The target was the fluoride-specific ion channel FluC from Gammaproteobacteria.

Target sequence: MNIVPQGVILYCYIAAGGAIGACLRYFCTTTIDSWFGKNMPFGTLAVNVVGSFALVTLYGFIERNELTDSPFRALIGVGLLGAFTTFSTFSVETLTLLENELWLKAIANIFLNVGACLSAGWLAIELMKG

Starting minibinder sequence: DEKLIRLRKEANEFFDRLIRFLERIIDDAYENGESPKFIEELTDILNMVKALRFFPIFQLTFATAFKAANQ

Predicted structure:
């Protein structure tokens, strides 16, 4: 007898993906920051750009029926990639730059995170047109 | 694919121009006696741009943005 509602299964996918995504974000940002230092928050930018590219690609495959909506939207889209990218860390890092009166770096961080993420999504769309 | 190879070559040329532009701005800042903090910020941004060029995803991302803006 199956007593697990379908909505519960959906949240299980999101939770599993989210746990993996959060761990990957921590690993990637920590590793990248160890390579390039923390003078600019490159780790956060990297995960946001890669995550944005990956999410647009995933949704494109689902829209084209090349992947099933379930479980991939919940597990990979909402869960994994949702936790892999981070606006809150970007915000804190930008506010820290502003508090230290590092105005150019703060402005650069804002434009890079927003501009590069949107551009990476655009790149994904263009690559999928072929 | 030839298309991807050409796009990466164009991205490298974009990064070369951007890096030279930033280096020129930093040199001008030294000549104009700008604050050490201002020069340090520019230098950190330059180093980030240099780091970005080593990753193909960033190369293609920035080249795509530049080409899209020019139509």
């Amino acid at each position: 007898m199956n007593i697990v509602p379908q909505g519960v299964i959906l949240y299980c996918y999101i939770a599993a993906g989210g746990a993996i995504g959060a761990c990957l974000r921590y690993f990637c940002t920590t590793t990248i920051d160890s390579w390039f230092g923390k003078n600019m928050p490159f780790g956060t930018l990297a995960v946001n750009v890669v995550g944005s590219f990956a999410l647009v690609t995933l949704y494109g495959f689902i829209e084209r029926n090349e992947l099933t909506d379930s479980p991939f939207r919940a597990l990979i889209g909402v869960g994994l990639l949702g936790a892999f990218t981070t606006f809150s860390t970007f915000s804190v890092e930008t506010l820290t730059l502003l508090e230290n009166e590092l105005w150019l770096k703060a402005i650069a961080n804002i434009f890079l995170n927003v501009g590069a993420c949107l551009s990476a999504g655009w790149l994904a769309i263009e690559l999928m047109k072929g | 694919d030839e298309k991807l190879i050409r796009l990466r070559k164009e991205a490298n040329e974009f990064f070369d121009r951007l890096i030279r532009f930033l280096e020129r701005i930093i040199d001008d800042a030294y000549e104009n006696g700008e604050s050490p903090k201002f020069i340090e910020e520019l230098t950190d941004i330059l180093n980030m741009v240099k780091a970005l060029r080593f990753f193909p995803i960033f190369q293609l991302t920035f080249a795509t943005a530049f080409k899209a803006a020019n139509q």

All structures and outcomes here were predicted computationally, and none was tested by experiment.

The first mutant combined Glu41Met and Thr61Ile. Binder Glu41, on helix 2, had hydrogen-bonded to the backbone of target Trp103, Leu104 and Lys105, while Thr61, on helix 3, had rested against target Ala116, Ser119 and Ala120. When we introduced both edits, we saw looser predicted binding, and the starting design remained the running best. The mutant could not be placed reliably on the target. Methionine cannot reproduce a carboxylate's hydrogen bonds, a plausible cost, but either edit could have been responsible.

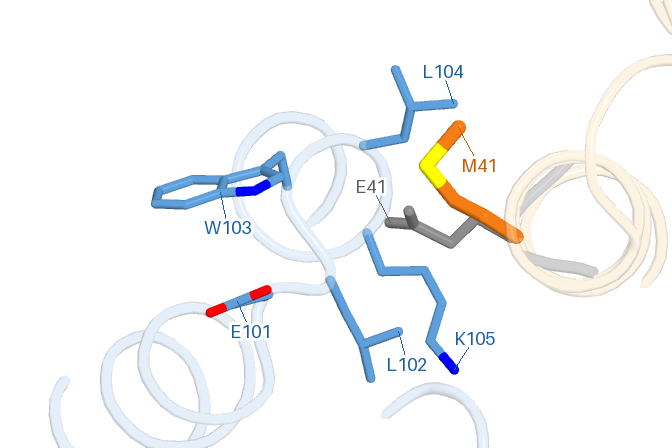
Glu41Met, laid onto the earlier design's pose near target Glu101 to Lys105, with the old side chain gray, the new one orange and target residues blue. Each close-up shows one of several predicted models, with close polar atoms joined by dashes; a bond that most other predictions lack is treated as absent in the text.

Thr64Val replaced a hydroxyl with a methyl group on binder helix 3, where the threonine had touched target Trp122 and Leu123. Seemingly, this mutant's predicted affinity was about the same as that of the running best, and the edit was not kept. Its pose was uncertain, so the result only hinted that the hydroxyl mattered little.

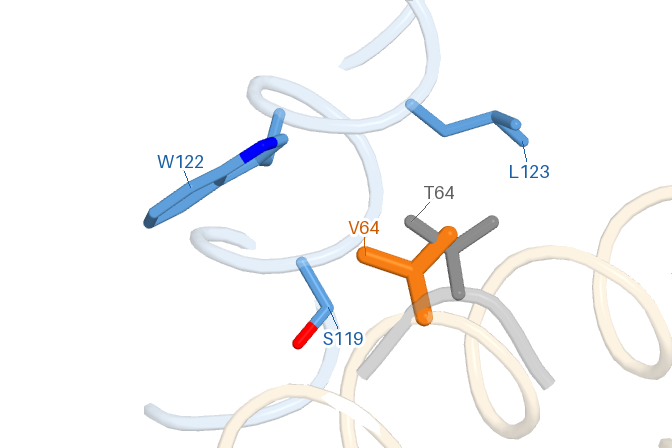
Thr64Val with target Ser119, Trp122 and Leu123.

Leu60Met changed a helix 3 residue that had leaned on target Leu123. This edit within the binding region had a roughly neutral influence on modelled binding and was set aside. Methionine met the same leucine, apparently trading one hydrophobic contact for a similar one.

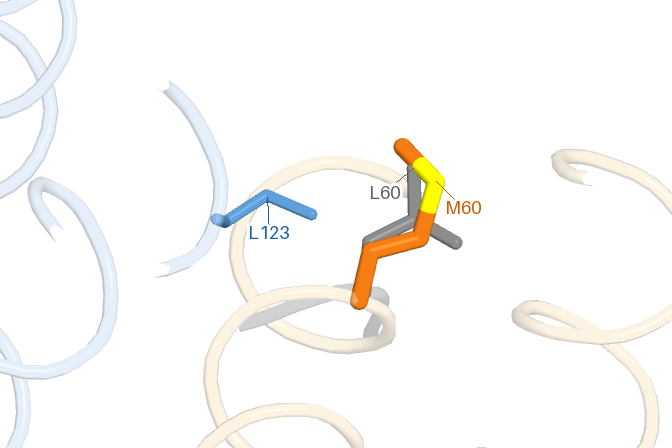
Leu60Met beside target Leu123.

Phe38Met put a flexible chain in place of a helix 2 ring that had lain against target Leu104. What it did to computed binding was leave it much as it was, so the running best stood. Methionine only grazed Leu104, suggesting that close packing from this position contributed little in the starting design.

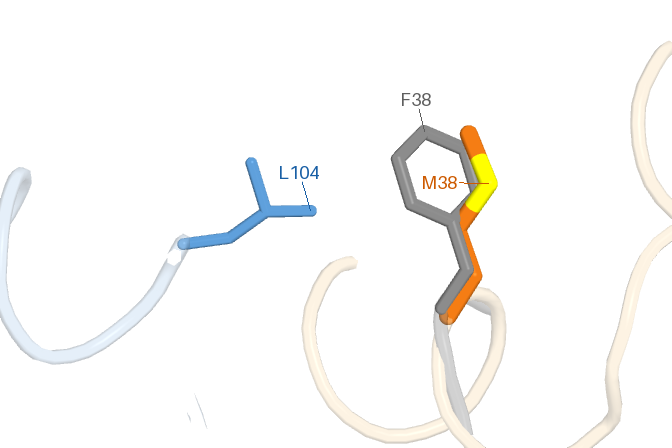
Phe38Met beside target Leu104.

Ile45Met altered a helix 2 residue nestled among target Leu104, Lys105 and Ala108. With this edit in place, we saw looser predicted binding, and isoleucine stayed. No dependable pose emerged to explain why. Isoleucine's rigid, branched shape may have fitted this patch in a way that hydrophobicity alone could not replace.

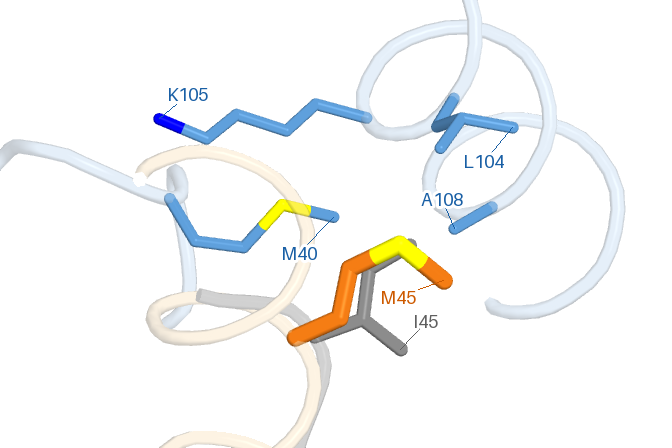
Ile45Met with target Met40, Leu104, Lys105 and Ala108.

Asp44Tyr and Met48Lys came together on helix 2. Binder Asp44 had touched target Asn39 and formed a salt bridge with target Lys105, and binder Met48 had sat among target Met40, Phe42, Leu45 and Leu112. The mutant's computed affinity appeared lower than that of the running best, and both edits were dropped. Its placement was unreliable. Removing the salt bridge and bringing a charge into a greasy patch were both possible causes.

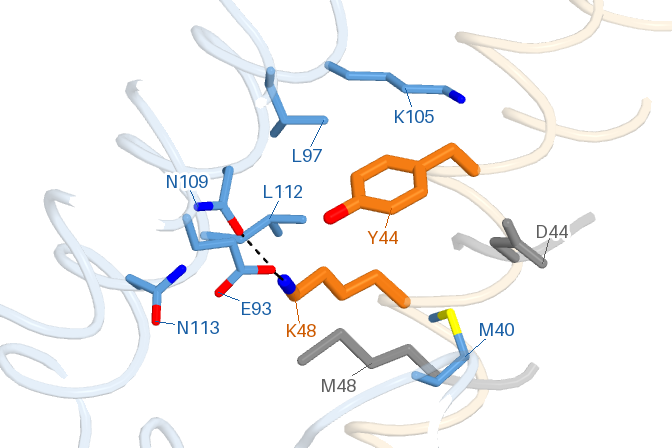
Met48Lys and Asp44Tyr with target residues including Met40, Lys105 and Leu112.

Another mutant paired Glu41Asn, at the binder residue that had bonded to the target backbone from Trp103 to Lys105, with Phe58Ile, at a helix 3 ring that had contacted target Phe42, Leu45, Ala46 and Val49. Together these edits disfavored binding in the prediction, and neither was kept. There was no trustworthy pose to inspect. The shorter, neutral asparagine might have fallen short of the backbone, and isoleucine might have covered less surface, but their effects could not be separated.

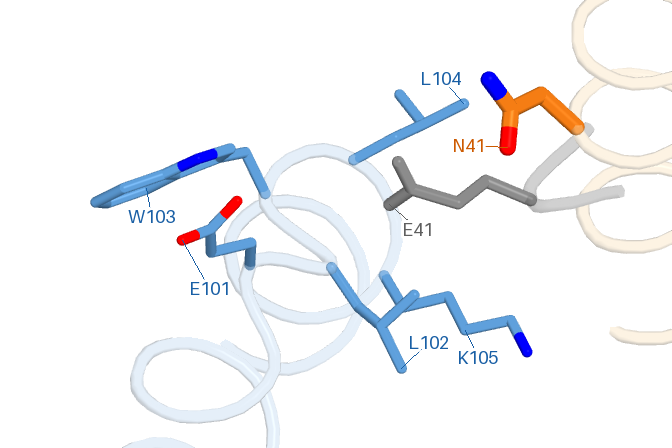
Glu41Asn near target Glu101 to Lys105.

Ala51Gln placed a longer, polar side chain on helix 2, where alanine had touched target Phe36. Its predicted effect was to leave binding about as it was, and alanine was retained. The pose was too uncertain to show how the glutamine was accommodated.

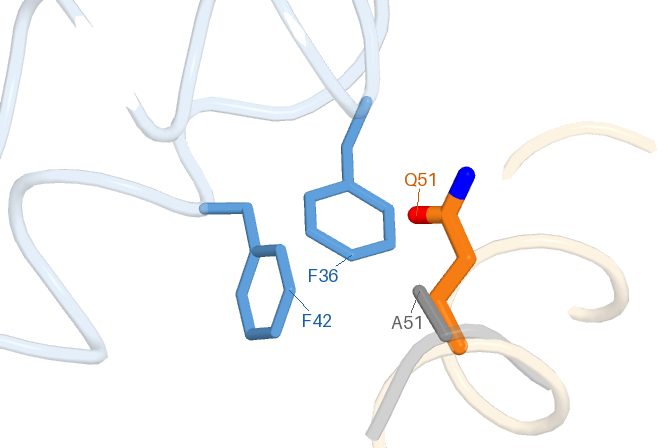
Ala51Gln with target Phe36 and Phe42.

Leu52Met changed the neighboring helix 2 residue, which had contacted target Phe42. When we introduced it, we saw far tighter predicted binding, and this mutant became the running best. Binder Met52 kept target Phe42 and also reached target Leu112, while binder Phe54 gained a contact with target Phe36. The longer, unbranched chain probably spanned the hydrophobic surface between target helices better than leucine had, helping helix 2 to settle.

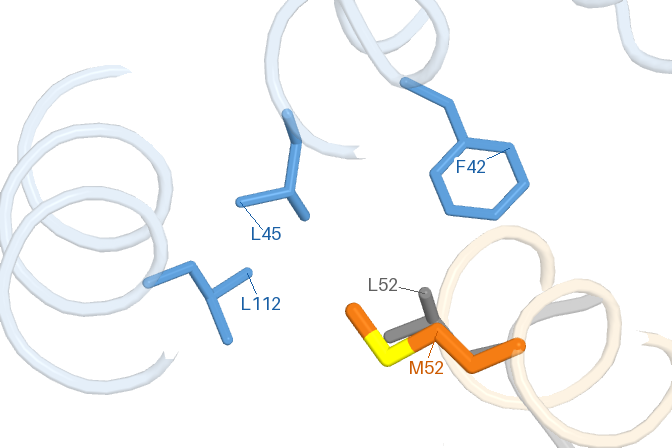
Leu52Met with target Phe42, Leu45 and Leu112.

On the Met52 background, Ala11Gly was combined with Leu60Met. Binder Ala11, on helix 1, had made no lasting contact with the target, and binder Leu60 had touched target Leu123. Seemingly, the mutant's predicted affinity was far higher than that of the running best, and both edits were carried forward. Gly11 still had no persistent partner, and Met60 still met Leu123. The new contacts lay elsewhere on helix 1: binder Lys3 hydrogen-bonded to the backbone of target Glu126, and binder Lys3 and Leu4 settled against target Leu127. Glycine may have let that helix adjust. However, although Leu60Met had been neutral in the starting design, neither edit was tested alone on this background, so the gain belonged to the pair.

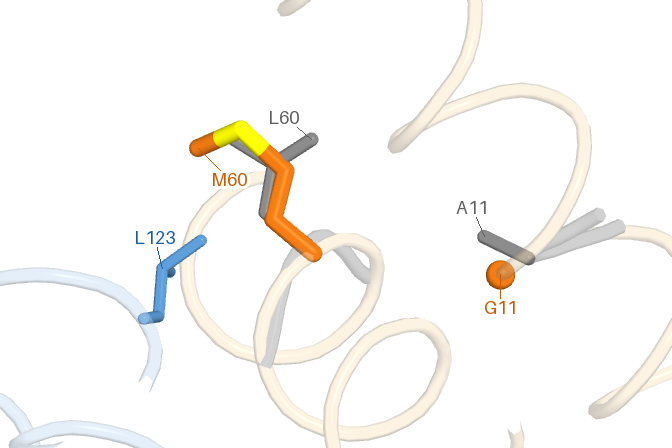
Leu60Met and Ala11Gly, with target Leu123 drawn.

Phe58Leu removed the binder ring that had spanned target Phe42, Leu45, Ala46 and Val49. This edit within the binding region strongly disfavored modelled binding and was discarded. Leucine held on to Phe42 and Val49 but lost Leu45 and Ala46, and a new contact between binder Phe62 and target Ala116 did not compensate. The smaller side chain probably left the patch underfilled.

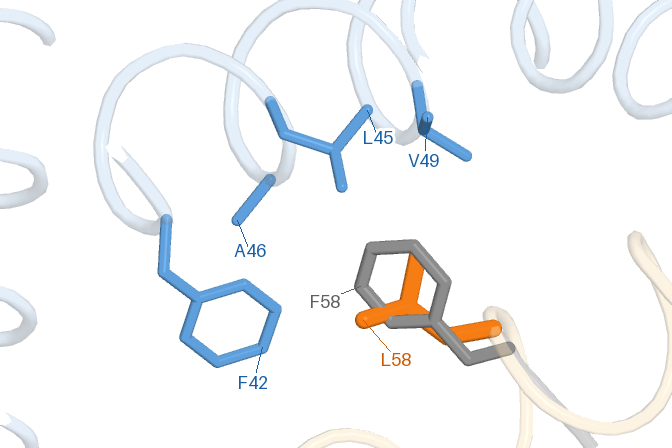
Phe58Leu with target Phe42, Leu45, Ala46 and Val49.

Lys3Ile and Met48Arg were tried together. Binder Lys3 had engaged target Glu126 and Leu127, and binder Met48 had filled the space by target Met40, Phe42, Leu45 and Leu112. What the pair did to predicted binding was weaken it, and the running best was unchanged. Ile3 lost the hydrogen bond and hardly reached Leu127. Arg48 stayed against Met40 and Phe42 and bonded to the backbone of target Phe36, Gly37 and Met40, but gave up Leu45 and Leu112. The new polar bonds apparently did not repay the combined losses.

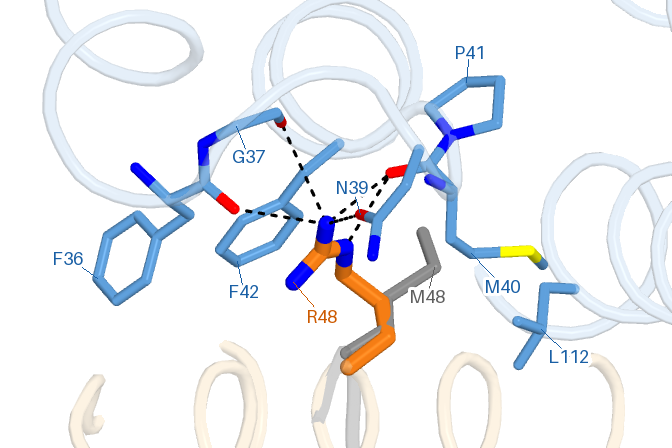
Met48Arg with target residues including Phe36, Gly37, Met40, Phe42 and Leu112.

Ala51Ser was paired with the reversion Met60Leu. In the running best, binder Ala51 had touched target Phe36 and Phe42, and binder Met60 had touched target Leu123. On introducing both, we saw looser computed binding, so neither was adopted. Both new residues kept those partners, although binder Lys3 slipped off target Leu127. A hydroxyl may have been unwelcome between aromatic rings, or Met60 may have helped position helix 1, but the contacts did not settle the matter.

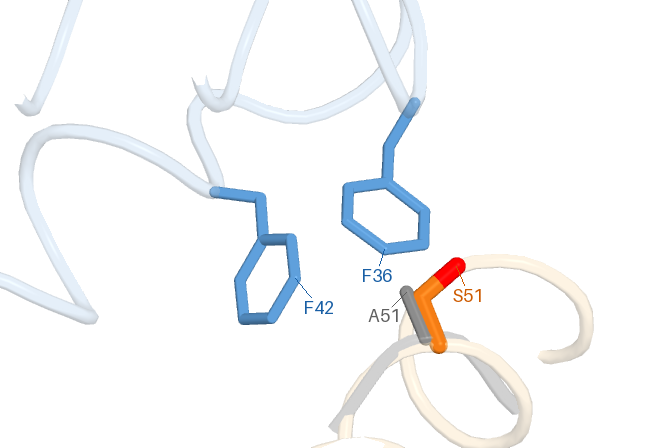
Ala51Ser with target Phe36 and Phe42.

Glu41Lys reversed the charge of the binder residue that had hydrogen-bonded to target Trp103, Leu104 and Lys105. The mutant's predicted affinity appeared far lower than that of the running best, and glutamate stayed. No reliable pose was found. Those target residues lay at the start of a helix, where exposed backbone NH groups generally welcome a negative acceptor. Glutamate probably capped that helix, which lysine could not do, and nearby target Lys105 may have added repulsion.

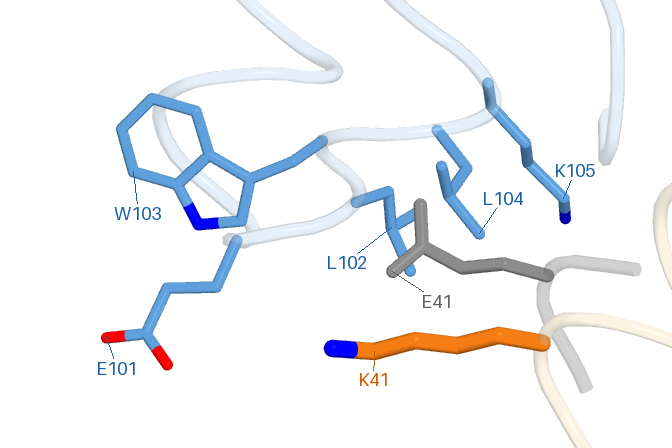
Glu41Lys near target Glu101 to Lys105.

Lys3Val and Phe58Trp changed the binder lysine that had met target Glu126 and Leu127 and the binder ring that had covered target Phe42, Leu45, Ala46 and Val49. These edits were predicted to disfavor binding heavily and were not kept. Val3 lost the hydrogen bond and merely brushed Leu127. Trp58 retained the ring's partners, but binder Met48 lost target Leu45 and Leu112, and binder Ala51 lost target Phe42. The bulkier ring may have pushed helix 2 away, though the valine could have shared the blame.

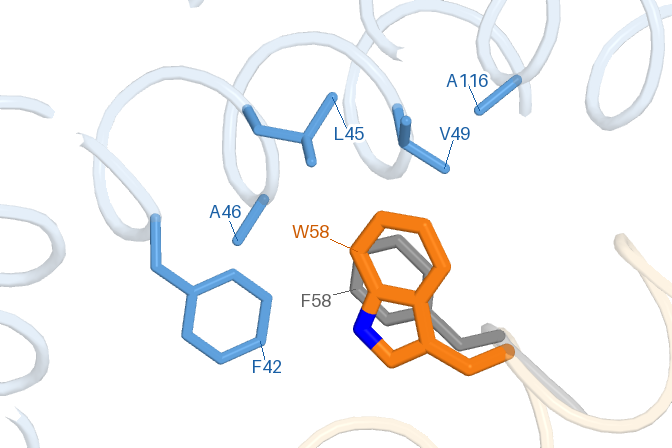
Phe58Trp with target Phe42, Leu45, Ala46, Val49 and Ala116.

Glu41Pro returned to the binder glutamate that had lain along target Leu102 to Lys105 and bonded to the backbone there. What proline did to modelled binding was weaken it, and the edit was dropped. Pro41 touched only Lys105 and made no hydrogen bonds to the target, while binder Lys37 lost its salt bridge and other contacts with target Glu101. Losing the helix cap again seemed a likely cause. The penalty was smaller than with lysine, perhaps because proline brought no positive charge.

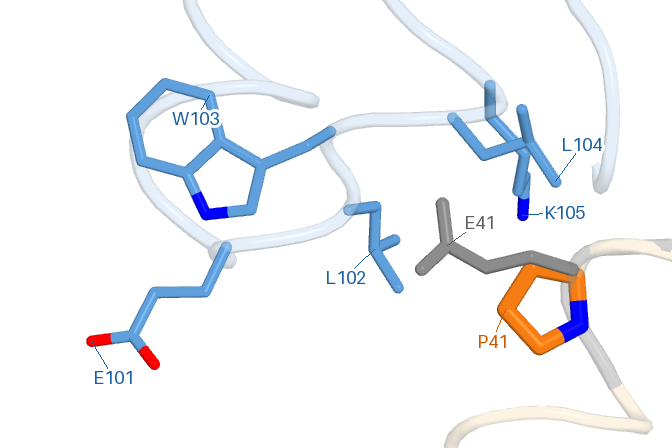
Glu41Pro near target Glu101 to Lys105.

Phe58Ile was tried alone, replacing the binder ring that had rested on target Phe42, Leu45, Ala46 and Val49. When we introduced it, we saw far looser predicted binding, and phenylalanine was retained. Isoleucine lost Leu45 and kept the others. Added contacts from binder Phe55 to target Ile32 and from binder Phe62 to target Ala116 did not make up the difference. As with leucine, a smaller aliphatic chain seemed unable to stand in for the broad, flat ring.

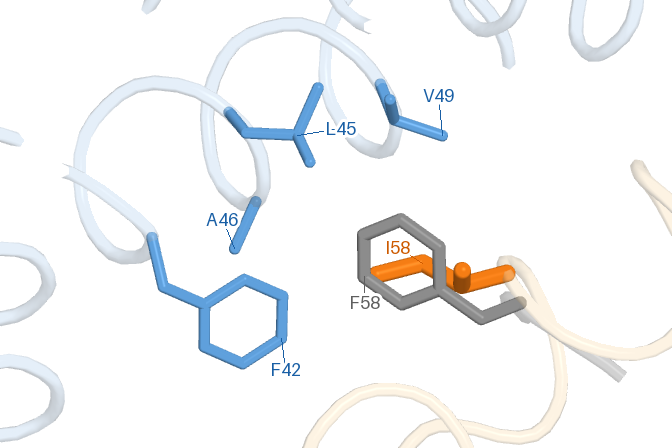
Phe58Ile with target Phe42, Leu45, Ala46 and Val49.

The best design overall carried Ala11Gly, Leu52Met and Leu60Met. It was predicted to bind far better than the starting design, and its interface was modelled with confidence.

Final sequence: DEKLIRLRKEGNEFFDRLIRFLERIIDDAYENGESPKFIEELTDILNMVKAMRFFPIFQMTFATAFKAANQ

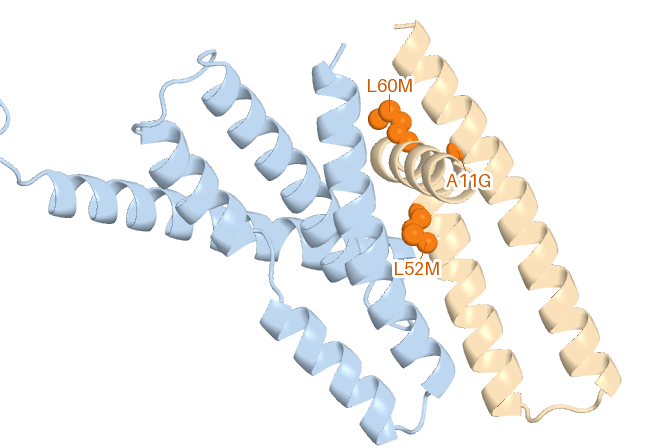
The whole final complex, with the target pale blue, the binder pale orange and the side chains that differ from the start as orange spheres.

Taken together, the predictions favored a closely fitted hydrophobic face with polar anchors at its edges. At its center, they preferred phenylalanine at binder position 58 against target Phe42, Leu45, Ala46 and Val49, methionine at 52 reaching target Phe42 and Leu112, and isoleucine at 45 by target Leu104 and Ala108. At one edge they favored glutamate at binder position 41, accepting hydrogen bonds from the target backbone at Trp103 to Lys105. Binder Gly11 and Met60 were favored as a pair, accompanied by helix 1 contacts with target Glu126 and Leu127. Support for keeping binder Lys3, the salt-bridging Asp44 and the hydrophobic Met48 came only from paired edits, while the single edits at binder positions 38 and 64 made little difference. The predictions argued against smaller aliphatic residues at binder position 58 and against losing the carboxylate at 41, especially to a positive charge. Less certainly, they also disfavored tryptophan at 58 and a positive residue at 48.